# Side-chain requirements of a minibinder against the B9 domain of human B9 domain-containing protein 2

The target is the C2 B9-type domain of human B9 domain-containing protein 2: AEVHVIGQIIGASGFSESSLFCKWGIHTGAAWKLLSGVREGQTQVDTPQIGDMAYWSHPIDLHFATKGLQGWPRLHFQVWSQDSFGRCQLAGYGFCHVPSSPGTHQLACPTWRPLGS

The starting design is an 86-residue minibinder: MSNAERAAIVLHLLLVASRQLKKVASKDPRKARRLKRKLKRLRRRTKRIDRKSKSGEYSPKRSYRKLQRTLEKAARVMDAIAEIAN

Modelled complex:
Amino acid sequence: AEVHVIGQIIGASGFSESSLFCKWGIHTGAAWKLLSGVREGQTQVDTPQIGDMAYWSHPIDLHFATKGLQGWPRLHFQVWSQDSFGRCQLAGYGFCHVPSSPGTHQLACPTWRPLGS
Amino acid sequence: MSNAERAAIVLHLLLVASRQLKKVASKDPRKARRLKRKLKRLRRRTKRIDRKSKSGEYSPKRSYRKLQRTLEKAARVMDAIAEIAN
Repeated sequence: AEVHVIGQIIGASGFSESSLFCKWGIHTGAAWKLLSGVREGQTQVDTPQIGDMAYWSHPIDLHFATKGLQGWPRLHFQVWSQDSFGRCQLAGYGFCHVPSSPGTHQLACPTWRPLGS
Repeated sequence: MSNAERAAIVLHLLLVASRQLKKVASKDPRKARRLKRKLKRLRRRTKRIDRKSKSGEYSPKRSYRKLQRTLEKAARVMDAIAEIAN
């Protein structure tokens, strides 16, 4: 069977940092073979203008072959902040499964923020 | 989000950190060995917290606090790995 994962990472909200980018990846089980696309990527840096919403509109276009449902694809997201000196700090992390039903889905993947300062 | 889901998130982050650390280990082998040991300890810590949470030994609030501290430590290791890469 074949599965297409086509969409975009619209953005992230709830981050107070001024310059944000997202590193993402997809994890699948051993029965899944990537036919086209790239398993990981990184968005450009966005500086939210109003509020706490960064916008990236980063495309994801993946095509898999699989023999079964075991090891269903999971997306993971690392939200990073960048200071004026170019130093990066991880601001949040989360993951979610690709929806198993066909169709267009709008997902809000929760991230968990480290609180240390 | 449940504490079981939080533990899964921390474990997944530690896996990602280990993979990224391997990519840059040659740039600073001594620091990479130190960070590798820290990641192993954090993984064991997370598994222990998850077990105690599921058994009921830790209350939900106690489990959350411990997992939050572990997430913070894992995030700082990720920062250190990124610094080696730069």

The site combines a surface of strands with a loop running from target Trp112 to Ser117. Binder helix 1 lies across target His76, Tyr93 and Phe95, while helix 3 follows the loop and continues to target Trp80, Gln89 and Leu90. Both helices touch target Trp112.

All structures and outcomes here are computational predictions, and none has been measured. Each variant is made from the running best and compared with it, and its substitutions are carried forward only if predicted binding improves.

## The strand surface and target Trp112

The first variant is Leu13Met + Asp79Glu. Binder Leu13 rests against target Leu90 and Tyr93, while binder Asp79 touches target Gln89 and hydrogen-bonds to the Leu90 backbone. Predicted binding is improved, and the variant becomes the running best. Met13 keeps only the Tyr93 contact, whereas Glu79 preserves both interactions of the aspartate and also reaches target Trp80. The longer acid may fit better, although the two effects cannot be separated.

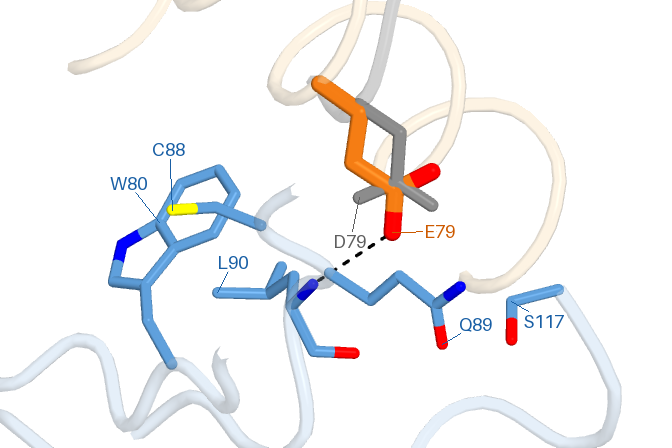
Asp79Glu beside target Trp80, Gln89 and Leu90, with the old side chain gray, the new one orange and target residues blue. Only one of the repeated predictions is pictured each time, with dashes for its possible hydrogen bonds; the discussion ignores those that don't recur across predictions.

Leu67Tyr + Gln68Ile alters two neighbors on helix 3. Binder Leu67 grazes target Trp112, while binder Gln68 lies against that tryptophan and hydrogen-bonds to it and to the target Arg113 backbone. Predicted binding is far weaker. The binder cannot be placed reliably, so its new contacts are unknown. Isoleucine's inability to form side-chain hydrogen bonds could be responsible, as could tyrosine's bulk.

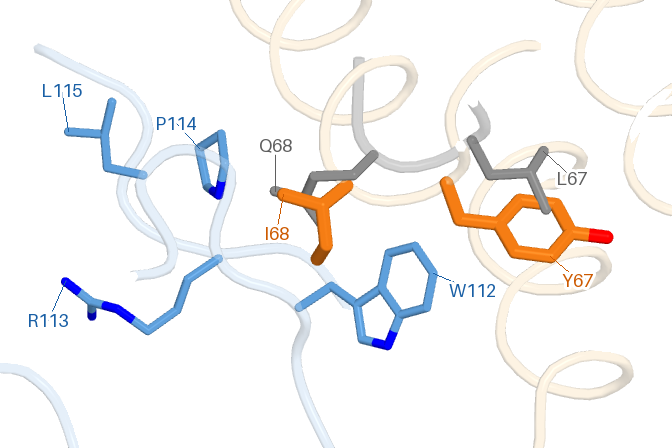
Leu67Tyr + Gln68Ile with target Trp112, Arg113, Pro114 and Leu115.

On helix 1, Ala8Ile replaces a residue that just reaches target Phe95. Predicted binding is essentially unchanged. Isoleucine makes fuller contact with the ring, but extra nonpolar surface here appears to be worth little.

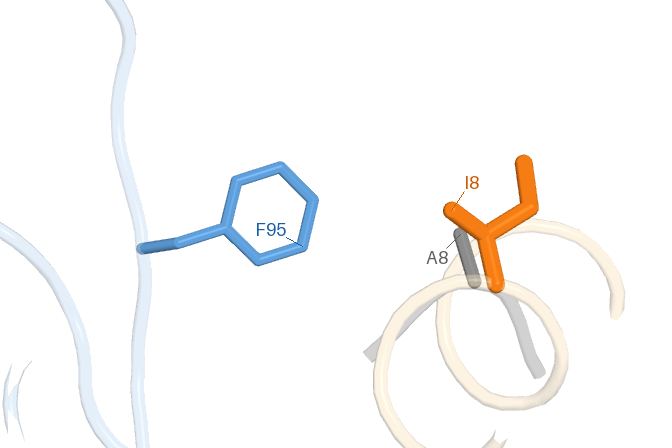
Ala8Ile beside target Phe95.

Gln68Trp exchanges the glutamine that bonds to target Trp112 and the Arg113 backbone, leaving binder Leu67 in place. The substitution is predicted to destabilize the complex greatly. No dependable binding geometry emerges, perhaps because a rigid indole cannot reproduce the glutamine's bonds in the space available.

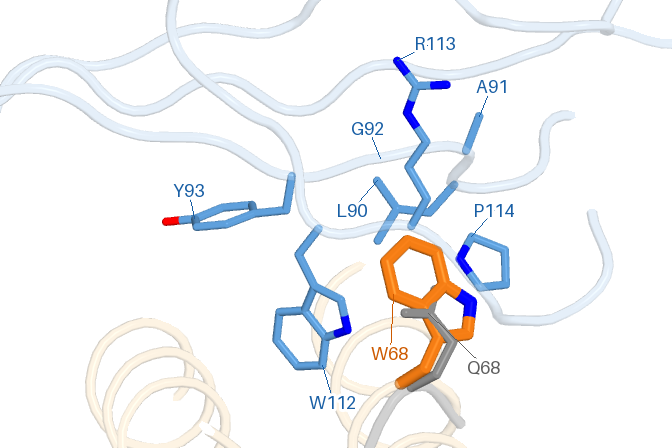
Gln68Trp, with the old binder laid onto the new pose, near target Leu90, Tyr93 and Trp112 to Pro114.

## The backbone of the target loop

Glu72Asn shortens and neutralizes a side chain that, in the running best, touches only target Pro114. Predicted affinity is higher, and Asn72 is carried forward. The asparagine contacts both target Pro114 and Leu115 and hydrogen-bonds to the Leu115 backbone. A compact amide probably suits the short distance to this stretch of main chain.

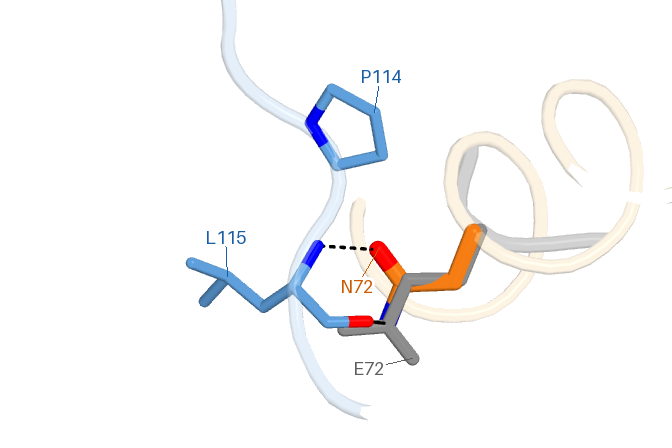
Glu72Asn with target Pro114 and Leu115.

Gln68Arg acts on a glutamine that now touches target Leu115 in addition to bonding with Trp112 and Arg113. Predicted binding stays about the same. Arginine gives up the hydrogen bond to Trp112 but retains the packing and the bond to the Arg113 backbone. This suggests that the Trp112 bond is dispensable if a flexible polar side chain preserves the rest.

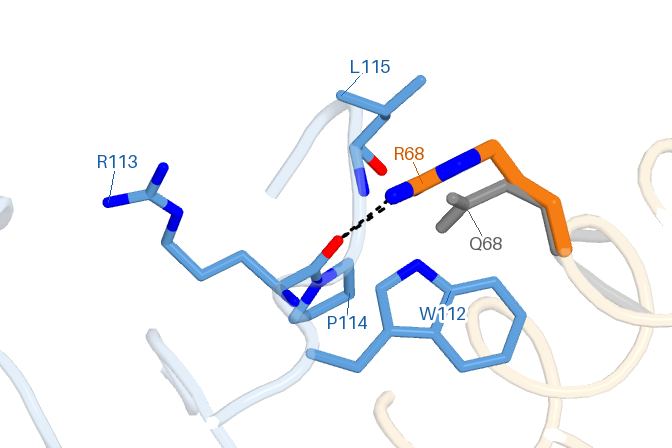
Gln68Arg alongside target Trp112 to Leu115.

Asn72Leu + Ala75Val replaces the amide bonded to target Leu115 and an alanine seated against target Leu90 and Pro114. Predicted affinity is much lower. Leu72 only brushes target Pro114 and Ser117, and Val75 gains no new partners. Binder Gln68 shifts its backbone bond from target Arg113 to Leu115, and binder Leu71 loses target Pro114. Either the missing amide or the branched valine could have displaced the loop.

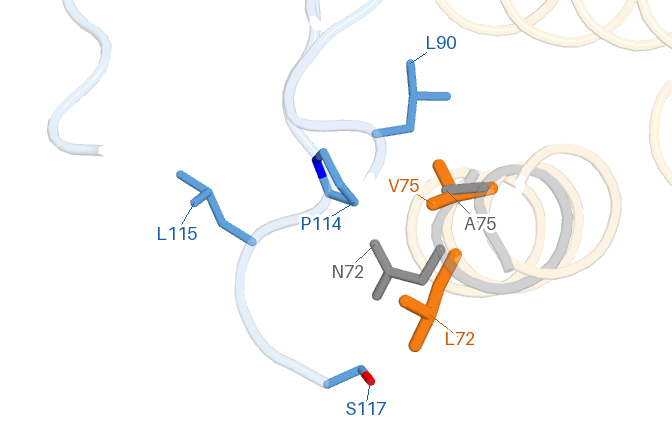
Asn72Leu + Ala75Val with target Leu90, Pro114, Leu115 and Ser117.

Arg76Thr changes a residue in light contact with target Leu115, Gly116 and Ser117. Predicted binding is reduced. Threonine makes no consistent contact with the target and is probably too short to reach the loop.

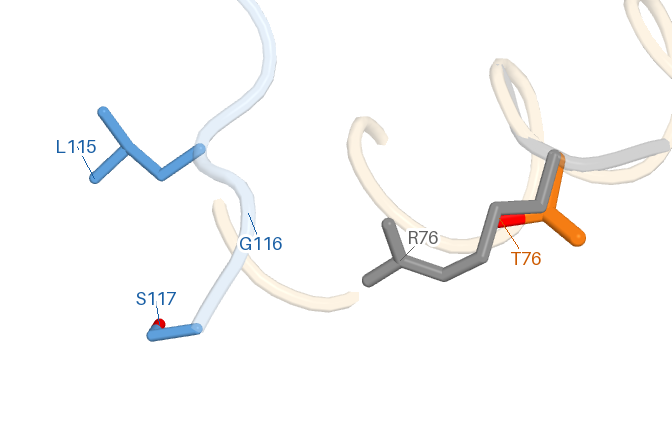
Arg76Thr near target Leu115, Gly116 and Ser117.

## The polar strand residues and the loop

Arg19Tyr + Asn72Trp involves both helices: binder Arg19 hydrogen-bonds to target His27, and binder Asn72 to the target Leu115 backbone. There is little change in predicted affinity. Tyr19 lies against His27, while Trp72 trades the asparagine's interactions for contact with target Gly116 and Ser117. New packing may compensate for the lost bonds, or one substitution may offset the other.

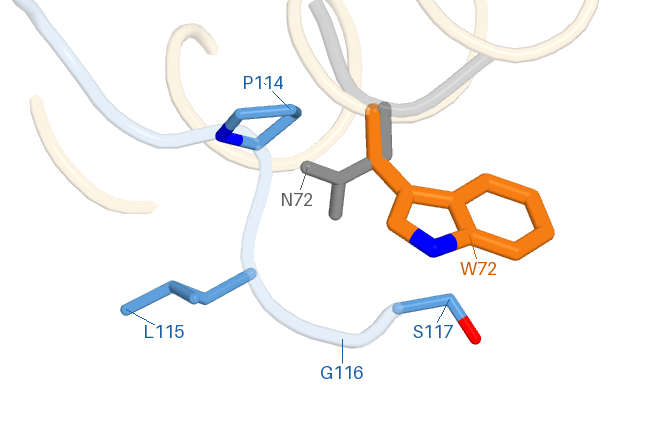
Asn72Trp with target Pro114 to Ser117.

Arg19Glu reverses the charge of the residue bonded to target His27. This is predicted to stabilize the complex, and Glu19 joins the running best. Glutamate both hydrogen-bonds to the histidine and sits against it. An acid may also be better suited than arginine to strands that carry target Lys23 and Arg74, although no salt bridge to either appears.

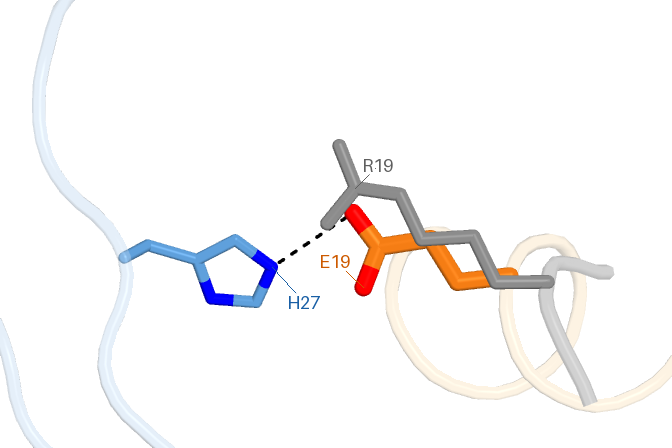
Arg19Glu beside target His27.

One residue along, Gln20Leu replaces a glutamine that skims target Lys23 and Gln78. Predicted binding is about as strong as before. Leucine keeps only a marginal contact with Gln78, so the position seems too peripheral to reward a hydrophobic side chain.

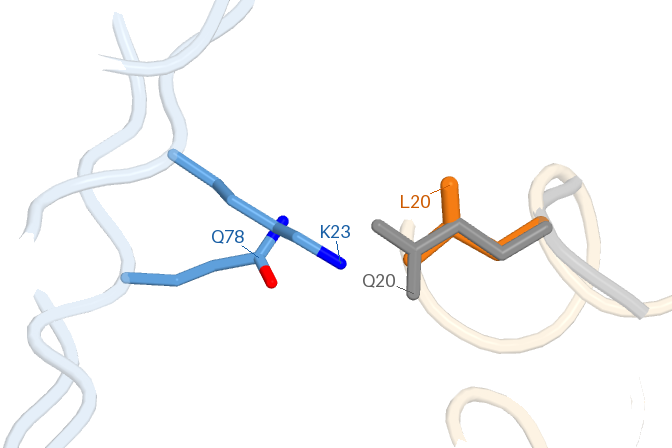
Gln20Leu with target Lys23 and Gln78.

Leu71Phe enlarges a helix 3 residue nestled against target Trp112 and Pro114. Predicted affinity is lower. Phenylalanine adds target Tyr93 and Arg113 to those partners, but its binder neighbors are disturbed: Leu67 leaves target Trp112, Gln68 leaves target Leu115, and Asn72 moves its backbone bond from Leu115 to Pro114. The ring apparently gains its contacts at the expense of the surrounding fit.

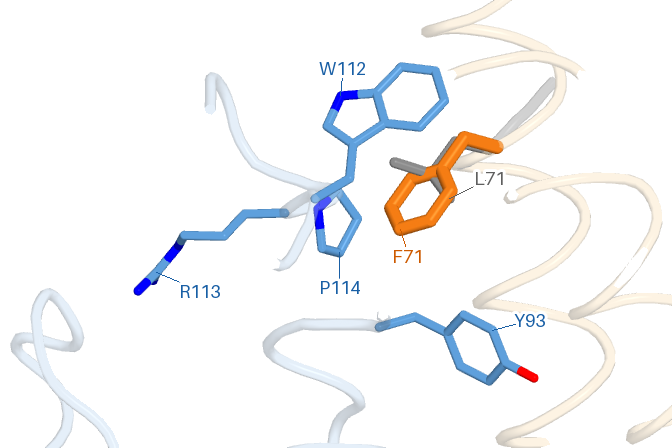
Leu71Phe among target Tyr93, Trp112, Arg113 and Pro114.

Arg76Tyr removes an arginine that, in the running best, hydrogen-bonds to the target Leu115 backbone. The result is weaker predicted binding. Tyrosine makes only glancing contact with target Ser117, which suggests that size cannot substitute for arginine's flexible reach and hydrogen-bond donors.

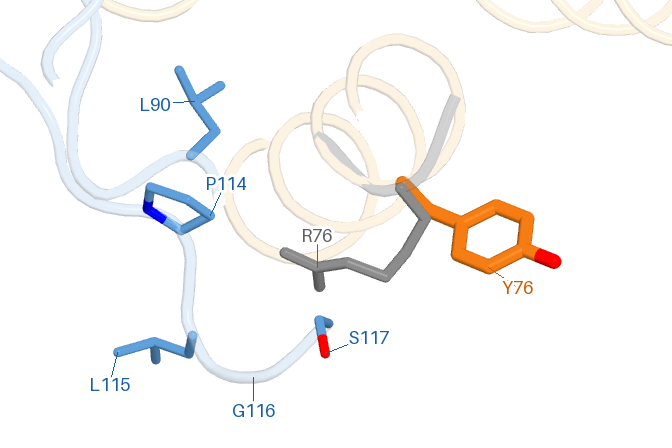
Arg76Tyr with target Leu90 and Pro114 to Ser117.

Lys23Arg exchanges the binder lysine that forms a salt bridge with target Glu40. Predicted binding is effectively unchanged. Arginine forms the same bridge, so either positive side chain appears to serve.

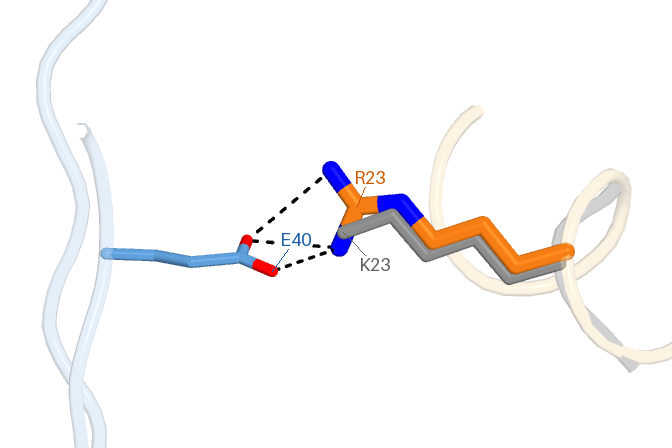
Lys23Arg opposite target Glu40.

Arg76Asn puts a short amide in place of the arginine bonded to target Leu115. Predicted binding is sharply reduced. The binder's position becomes uncertain, leaving no contacts to explain the size of the loss. Like threonine and tyrosine, asparagine may be unable to deliver a donor to the loop backbone.

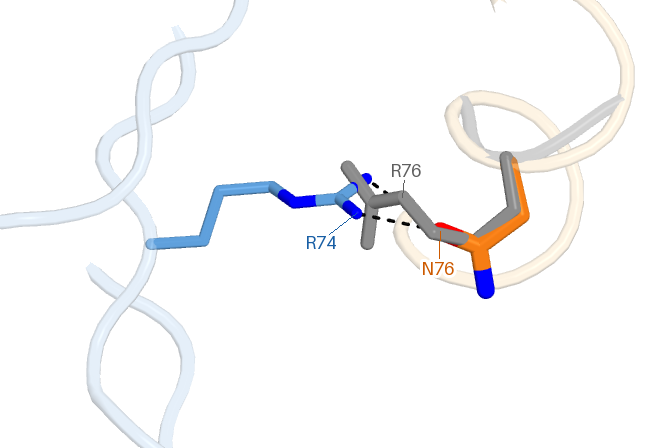
Arg76Asn, with the old binder laid onto the new pose and target Arg74 drawn.

## The aromatic residues of the site

Ile9Val trims a helix 1 side chain that leans on target Phe95. Predicted affinity remains similar. Valine touches both target Phe95 and Tyr93, so the smaller branched residue seems sufficient to cover this patch.

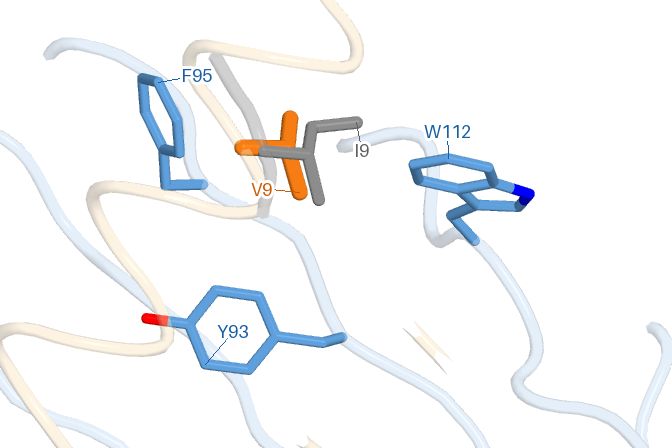
Ile9Val with target Tyr93, Phe95 and Trp112.

Gln68Trp recurs, now in a binder carrying Asn72 and Glu19, where the glutamine touches target Leu115 and bonds to target Trp112 and the Arg113 backbone. Predicted binding is again far weaker. Here the tryptophan contacts target Trp112, Pro114 and Ser117 and bonds to the Ser117 backbone. Both glutamine bonds are gone, however, and binder Asn72 loses its hold on Leu115, consistent with a bulky ring disrupting the alignment of helix and loop.

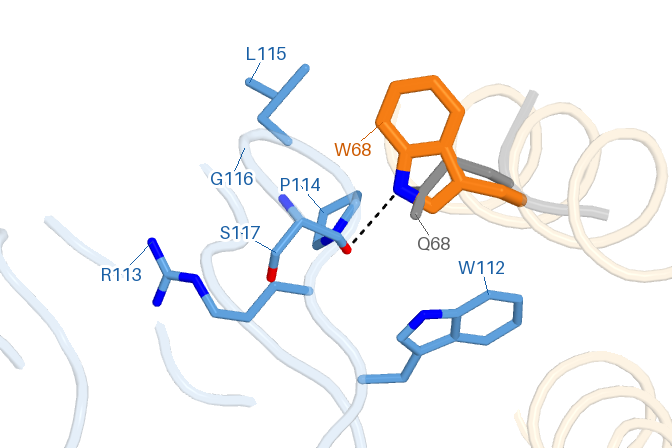
Gln68Trp alongside target Trp112 to Ser117.

Met13Trp + Glu79Tyr replaces the methionine on target Tyr93 and the glutamate that touches target Trp80 and Gln89 and bonds to the Leu90 backbone. The pair is predicted to destabilize the complex severely. No trustworthy arrangement of the two chains results. Crowding at position 13 and loss of the carboxylate at position 79 are both plausible causes.

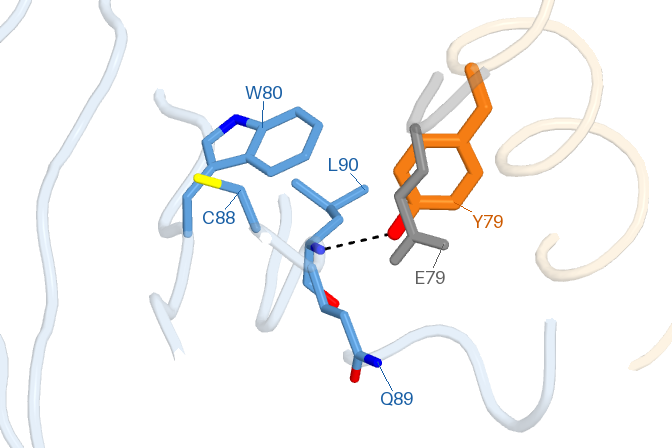
Glu79Tyr with target Trp80, Cys88, Gln89 and Leu90.

## The interface as a whole

The best design carries Leu13Met + Arg19Glu + Glu72Asn + Asp79Glu. Its predicted binding is far stronger than that of the starting design, and its interface is modelled with confidence.

Its sequence is: MSNAERAAIVLHMLLVASEQLKKVASKDPRKARRLKRKLKRLRRRTKRIDRKSKSGEYSPKRSYRKLQRTLNKAARVMEAIAEIAN

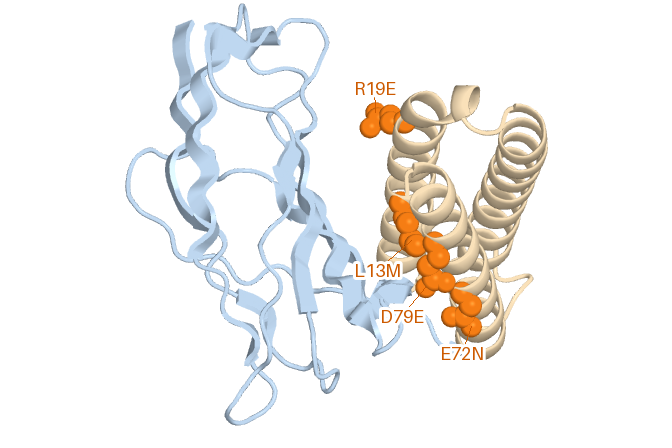
The whole final complex, with the target pale blue, the binder pale orange and the side chains that differ from the start as orange spheres.

The predictions favor a helix 3 whose polar side chains reach the target's backbone: glutamine or arginine at 68 for target Arg113, asparagine at 72 and arginine at 76 for target Leu115, and glutamate at 79 for target Leu90, the last favored in combination with binder Met13. Between them, binder Leu71 and Ala75 provide compact nonpolar packing around target Pro114.

On helix 1, they favor glutamate at 19 for target His27 and accept either lysine or arginine at 23 for target Glu40. Isoleucine or valine at 9, together with binder His12 and Met13, covers target Tyr93 and Phe95, while added hydrophobicity at 8 or 20 brings no clear benefit.

The predictions argue against tryptophan at 68, phenylalanine at 71, and threonine, tyrosine or asparagine at 76, as well as the pairs Leu67Tyr + Gln68Ile, Asn72Leu + Ala75Val and Met13Trp + Glu79Tyr. On this target, preserving hydrogen bonds to the backbone appears to count for more than adding bulk.